Designing a nanobody against a JAB1/MPN/MOV34 metalloenzyme domain protein

The target is a JAB1/MPN/MOV34 metalloenzyme domain-containing protein from a Thermoproteota archaeon.

Target sequence: MSLDEVLSIEIPKEQMESLLEESRKSSEEIEALLFGKFEGRRAVVTSVKMLKYSERSSSHFLINPFFLSKSLLEADEIGLELVGIFHSHPAPPRPSVLDLKFMELNPVVWVIADSTKMEVKAYFWLEAP

Starting nanobody, numbered sequentially along the chain: EVQLLESGGGLVQAGDSLRLSCAASGRTISDYAMGWFRQAPGKEREFVAAIFSSIGSTYYADSVKGRFTISRDNAKNTVYLQMNSLKPEDTAIYYCAAINLYRLEINGNPDGNGYWGQGTQVTVSS

Co-folded model of the target and the binder:
Amino acid sequence: MSLDEVLSIEIPKEQMESLLEESRKSSEEIEALLFGKFEGRRAVVTSVKMLKYSERSSSHFLINPFFLSKSLLEADEIGLELVGIFHSHPAPPRPSVLDLKFMELNPVVWVIADSTKMEVKAYFWLEAP
Amino acid sequence: EVQLLESGGGLVQAGDSLRLSCAASGRTISDYAMGWFRQAPGKEREFVAAIFSSIGSTYYADSVKGRFTISRDNAKNTVYLQMNSLKPEDTAIYYCAAINLYRLEINGNPDGNGYWGQGTQVTVSS
Repeated sequence: MSLDEVLSIEIPKEQMESLLEESRKSSEEIEALLFGKFEGRRAVVTSVKMLKYSERSSSHFLINPFFLSKSLLEADEIGLELVGIFHSHPAPPRPSVLDLKFMELNPVVWVIADSTKMEVKAYFWLEAP
Repeated sequence: EVQLLESGGGLVQAGDSLRLSCAASGRTISDYAMGWFRQAPGKEREFVAAIFSSIGSTYYADSVKGRFTISRDNAKNTVYLQMNSLKPEDTAIYYCAAINLYRLEINGNPDGNGYWGQGTQVTVSS
């Protein structure tokens, strides 16, 4: 599948609203794994796994590598794949310099939210032209 | 496609209350997160309030919290903003928005993720 062919990401209402609600409540940035399938030019999310603080990296990784590996194996067992990552911060919904580095390492759809304004954008990292 | 028409704006005195309405047509608002934004002259458009579709949670900018209340009536396909204890700083054009938080275009313009009304003027005199 060519990643530059994906045009949109679809997220279930209740799960998206829960992510945004948690983003507003939390004093920390929140992360979530977005599992589903690519259907043509759409990333269709069917399962959302919000990361608890202990499941987030305490080092140079956005997501704890052990937890990520386990989650990917569990999703594969039920026929789902990682189609996106949700990330929030109290700033305009644009990738930070550090976010861009993580996007390169995790070439999926990135859904970035401004936790203070309920503003959300989707991004996909592409190699330089 | 959603068409939004705001109404209920006007000129009021500080301390007064005002209720804005946003009538939607084309599609049901139950499919969107609904919000109110405002823009004062020479300033960027700013978030005022939002109400989610599924869980019904409401959110407010700090500057209006405790004074403004957003609500929705899905049967009438309408969203409201009750504005109490109005201040001169609340003077702005108020825009209703239907925001598609559930299908996002990749690398899309943030302003292109939803539908906007044409706005209604609220002027609060001291």

All structures and binding outcomes here are computed, and none has been measured.

The first variant makes the CDR3 changes L101Y and Y102S, which are predicted to be beneficial. The binder's Leu101 rested against target Leu20. Tyr101 also reaches Met16, Met118 and Val120 and hydrogen bonds to the Met118 backbone. Ser102 keeps the backbone hydrogen bond to target Ile11 but gives up contact with Met16 and Glu17. Fuller coverage of the hydrophobic patch probably outweighs that loss. Both changes are carried forward.

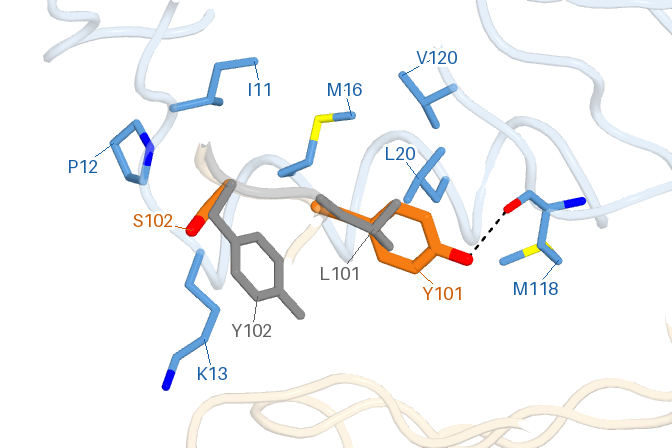
L101Y and Y102S near target Ile11, Met16, Leu20 and Met118, with old side chains gray, new ones orange and target residues blue. Dashes in these pictures mark polar contacts in a single prediction; some don't hold up in repeat predictions, and the text doesn't count them.

With F52K, S53H and Y59N in CDR2, computed binding falls far below the best design so far. Phe52 had covered target Glu17, Leu20 and Met118, Ser53 had hydrogen bonded to Glu17, and Tyr59 had lain against Glu21 and Arg24. The variant cannot be placed reliably on the target, so the loss of two aromatic rings is only a possible cause.

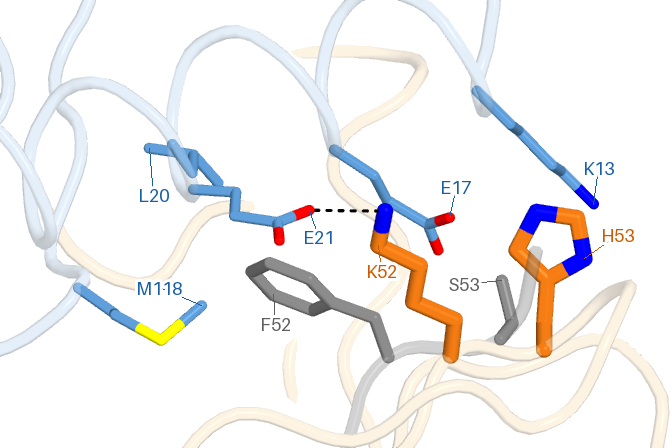
F52K and S53H beside target Glu17, Leu20 and Met118.

The combination of S53K, S54R and P110L is predicted to be strongly deleterious, and again no dependable complex emerges. The two CDR2 serines had hydrogen bonded to target Glu17, while Pro110 in CDR3 only grazed the target. Basic residues might seem suited to Glu14 and Glu17, but they may be too long for this space, and target Lys13 is also close.

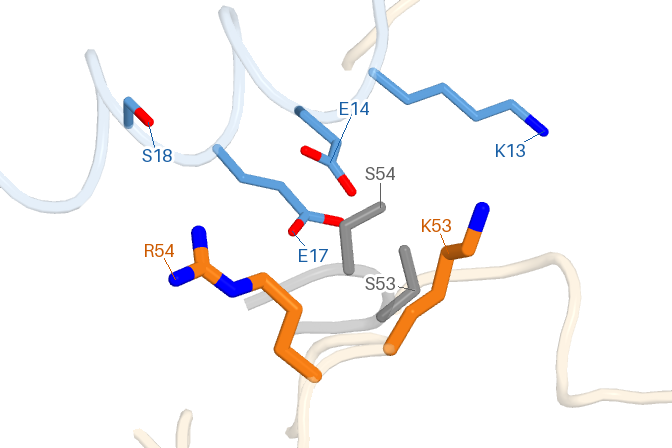
S53K and S54R near target Lys13, Glu14 and Glu17.

A variant carrying S53R and Y59K is far inferior by the score. It replaces the serine bonded to target Glu17 and the ring lying against Glu21 and Arg24. Lys59 could be repelled by Arg24, although the modelled position is too uncertain to show this.

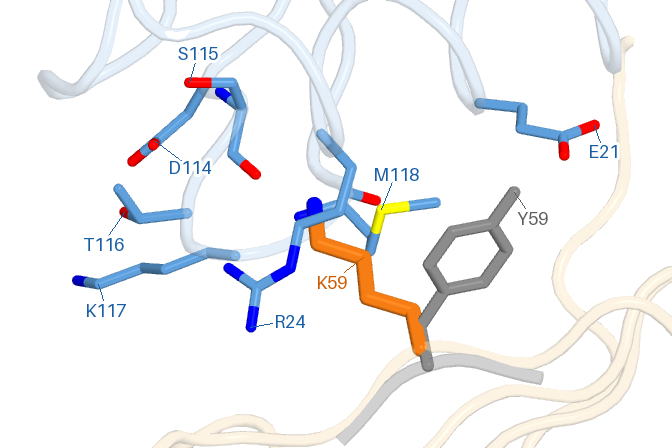
Y59K laid onto the earlier design's pose, near target Glu21, Arg24 and Met118.

When F52L, N100D and D111F are introduced together, computed binding goes up. Leu52 retains contact with target Glu17 but no longer reaches Leu20 or Met118. In CDR3, Phe111 leans against target Glu119, where the aspartate had no stable contact, and Asp100 brushes Lys13. Removing a negative charge near Glu119 and adding one near Lys13 may both help, but their effects cannot be separated. This becomes the best design so far.

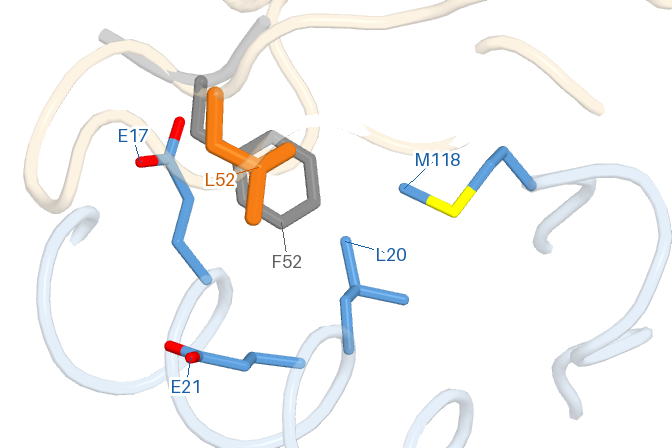
F52L among target Glu17, Leu20, Glu21 and Met118.

The pair S102Y and L104I is predicted to be neutral and is not adopted. Tyr102 regains contact with target Met16 and a hydrogen bond to Glu17. Leu104 had nestled among target Ile9, Val111, Val120 and Ala122, whereas Ile104, branched closer to its backbone, keeps only Ala122 and the backbone bond to Ile9. A gain at one position may cancel a loss at the other.

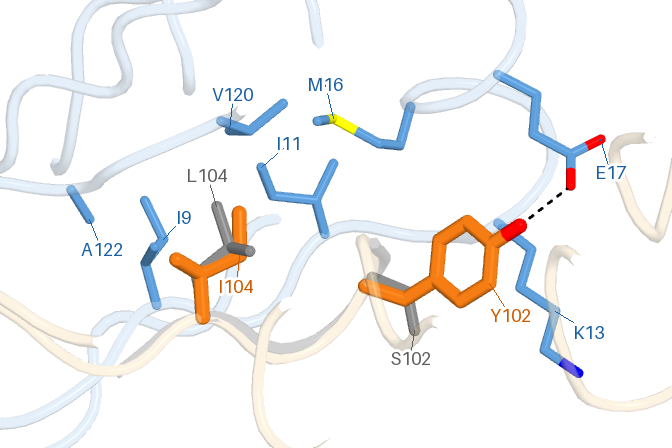
S102Y and L104I with target Ile9, Met16, Glu17 and Ala122.

Computed binding drops sharply with Y101D and N107T. Asp101 abandons the hydrophobic patch and puts a negative charge beside target Glu17. Thr107 loses the backbone hydrogen bond that Asn107 made with target Ala122, and the binder's Pro110 loses its own to Val120. Both charge repulsion and loosened backbone pairing are likely to contribute.

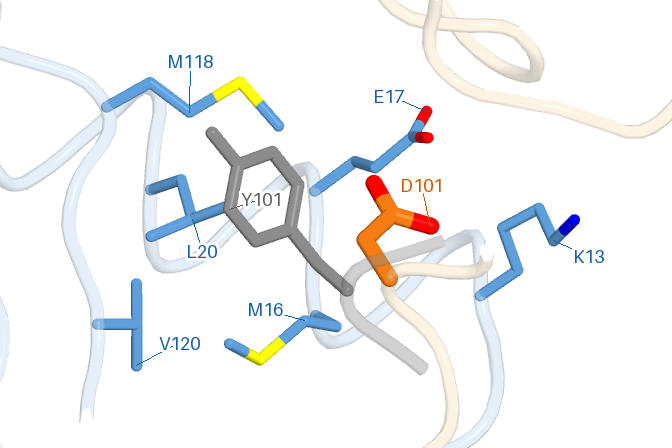
Y101D near target Met16, Glu17, Leu20 and Met118.

The changes L52T and E105I give a variant that is inferior by the score. Thr52 touches target Glu17 as leucine did, and position 105 in CDR3 stays at the margin of the interface. The binder's Ile55 loses contact with target Glu21, but otherwise the contacts offer little explanation.

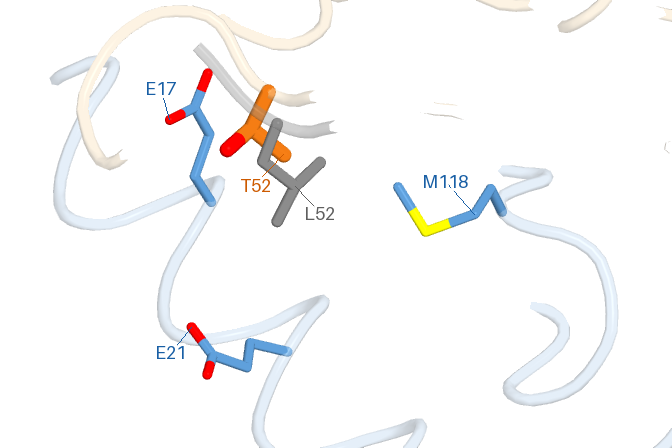
L52T beside target Glu17, Glu21 and Met118.

Combining S53D with D100N is predicted to be deleterious. Asp53 forms a salt bridge with target Lys13, but it also sets a carboxylate next to Glu17, where serine had supplied a side-chain hydrogen bond. Asn100 loses the faint contact with Lys13. A salt bridge may not pay when it brings a like charge along with it.

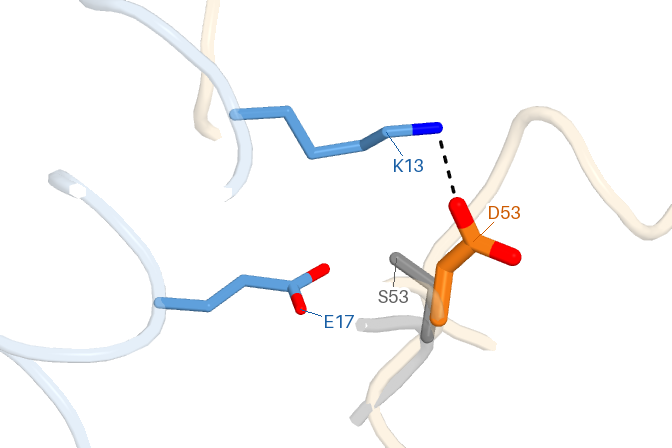
S53D with target Lys13 and Glu17.

With S53E and S102Q, computed binding also goes down. Glu53 makes the same trade, pairing with target Lys13 while approaching the negative Glu17. Gln102 simply reproduces the serine's contacts with Ile11 and Lys13, so suspicion falls mainly on position 53.

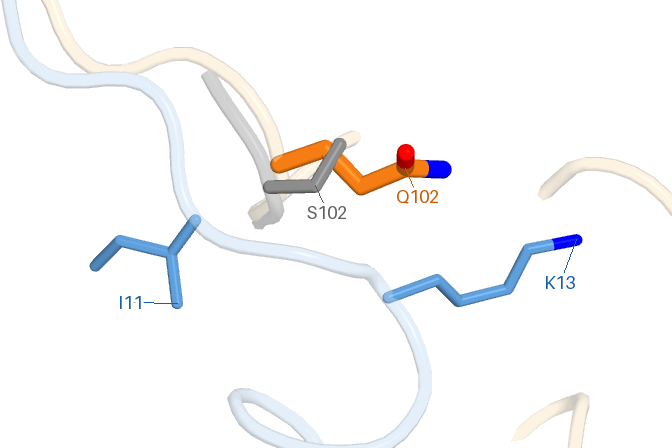
S102Q beside target Ile11 and Lys13.

The variant with S53R, I55V and S102L is far inferior by the score. Arg53 finds a salt bridge to target Glu14, but it presses against the positive Lys13 and loses the serine's side-chain bond to Glu17. The shorter Val55 no longer reaches Glu21, and Leu102 adds no new partner. The binder's framework residues Phe47 and Tyr60 also lose their contacts with target Met118 and Arg24, suggesting that the nanobody has shifted.

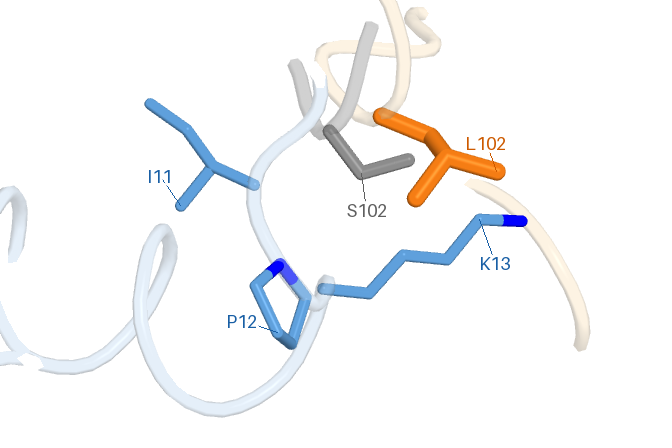
S102L beside target Ile11, Pro12 and Lys13.

Together, Y101Q, N107Y and P110F are predicted to be deleterious. Gln101 leaves the hydrophobic patch and hydrogen bonds to target Glu17. Phe110 takes over the contacts with Met16, Leu20, Met118 and Val120, while Tyr107 adds contacts with Tyr123 and Phe124. Refilling the patch may limit the damage, but the tyrosine's bond to the Met118 backbone is gone, as are the same two framework contacts.

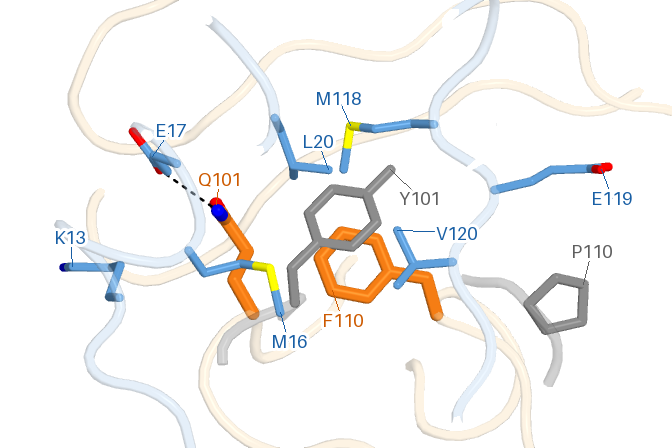
Y101Q and P110F around target Met16, Leu20, Met118 and Val120.

Introducing I55S and S102Y yields a variant that is superior by the score. Ile55 had rested against target Glu21, whereas Ser55 hydrogen bonds to Glu17 through both backbone and side chain, as Ser53 gives up its side-chain bond. Tyr102 again spans Lys13, Met16 and Glu17 and bonds to the glutamate, this time with Leu104 intact. Neutral hydrogen bond donors appear to suit this acidic spot. Both changes join the best design so far.

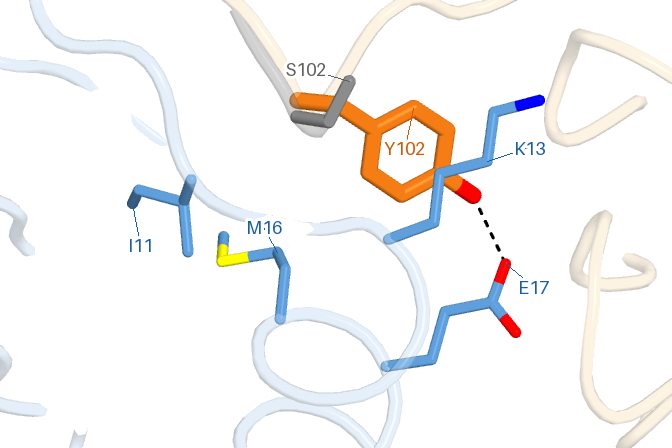
S102Y with target Ile11, Lys13, Met16 and Glu17.

Computed binding goes down steeply with Y101S and L104H. Ser101 is too small to cover the patch that tyrosine occupied. The more polar His104 keeps the backbone bond to target Ile9 and touches Val120, but loses the side-chain contacts with Ile9, Val111 and Ala122. Two hydrophobic anchors are probably weakened at once, and Ser55 also lets go of target Glu17.

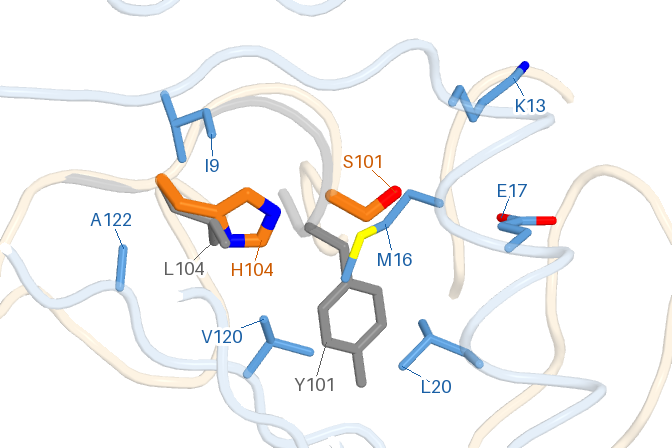
Y101S and L104H near target Ile9, Met16, Leu20 and Val120.

The changes L52K, Y101V and P110T are predicted to be highly deleterious. Leu52 had touched target Glu17, Tyr101 had filled the hydrophobic patch, and Pro110 had lain along Glu119 and Lys121 with a backbone bond to Val120. Valine is probably too short to replace tyrosine, but without a trustworthy model of the complex, blame cannot be assigned.

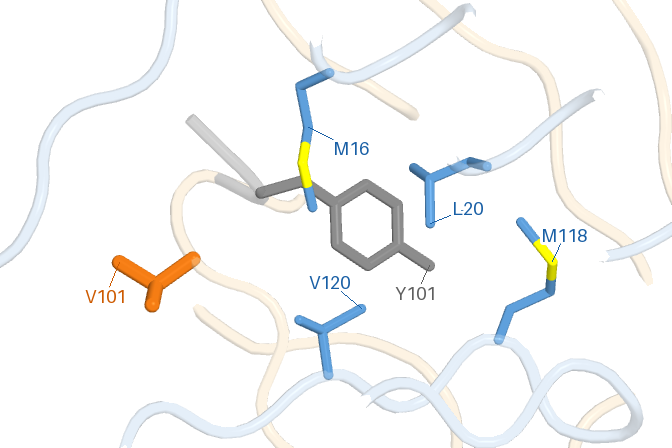
Y101V laid onto the earlier design's pose, near target Met16, Leu20, Met118 and Val120.

The best design overall carries F52L, I55S, N100D, L101Y and D111F, with the original Tyr102 restored. It is far superior to the starting nanobody by the score, and its interface is predicted with confidence.

Final sequence: EVQLLESGGGLVQAGDSLRLSCAASGRTISDYAMGWFRQAPGKEREFVAAILSSSGSTYYADSVKGRFTISRDNAKNTVYLQMNSLKPEDTAIYYCAAIDYYRLEINGNPFGNGYWGQGTQVTVSS

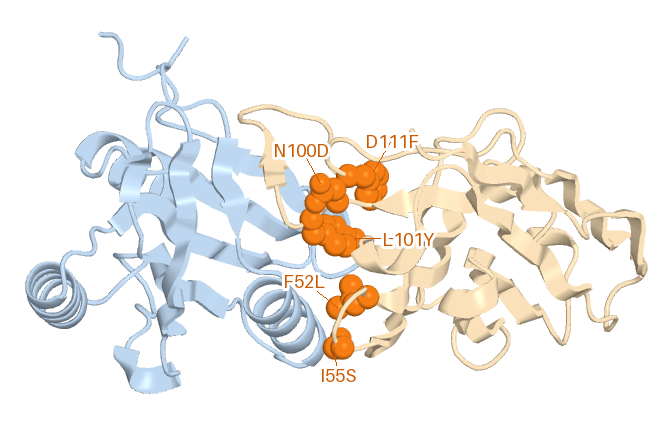
The final complex, with the target pale blue, the binder pale orange and side chains that differ from the start as orange spheres.

The predictions favor a binder whose CDR3 pairs, backbone to backbone, with target Leu7, Ile9 and Ile11 along one stretch and with Val120 and Ala122 along another. Binder position 101 suits tyrosine, which covers target Met16, Leu20, Met118 and Val120 and bonds to the Met118 backbone. Leucine at 104 and isoleucine at 106 supply further hydrophobic contact, and Pro110 and Phe111 lie against target Glu119. Along the target's helix, Glu17 favors neutral donors, namely the binder's serines at 53 to 55 and Tyr102, while binder Asp31 pairs with Lys13 and Tyr59 covers Glu21 and Arg24.

The predictions disfavor smaller side chains at binder position 101, charged or bulky ones at 53, lysine at 52, and replacement of Leu104 or Tyr59, although each of these was tried only alongside other changes. Above all, they caution against adding a charge for the sake of one salt bridge where target Lys13 and Glu17 lie side by side.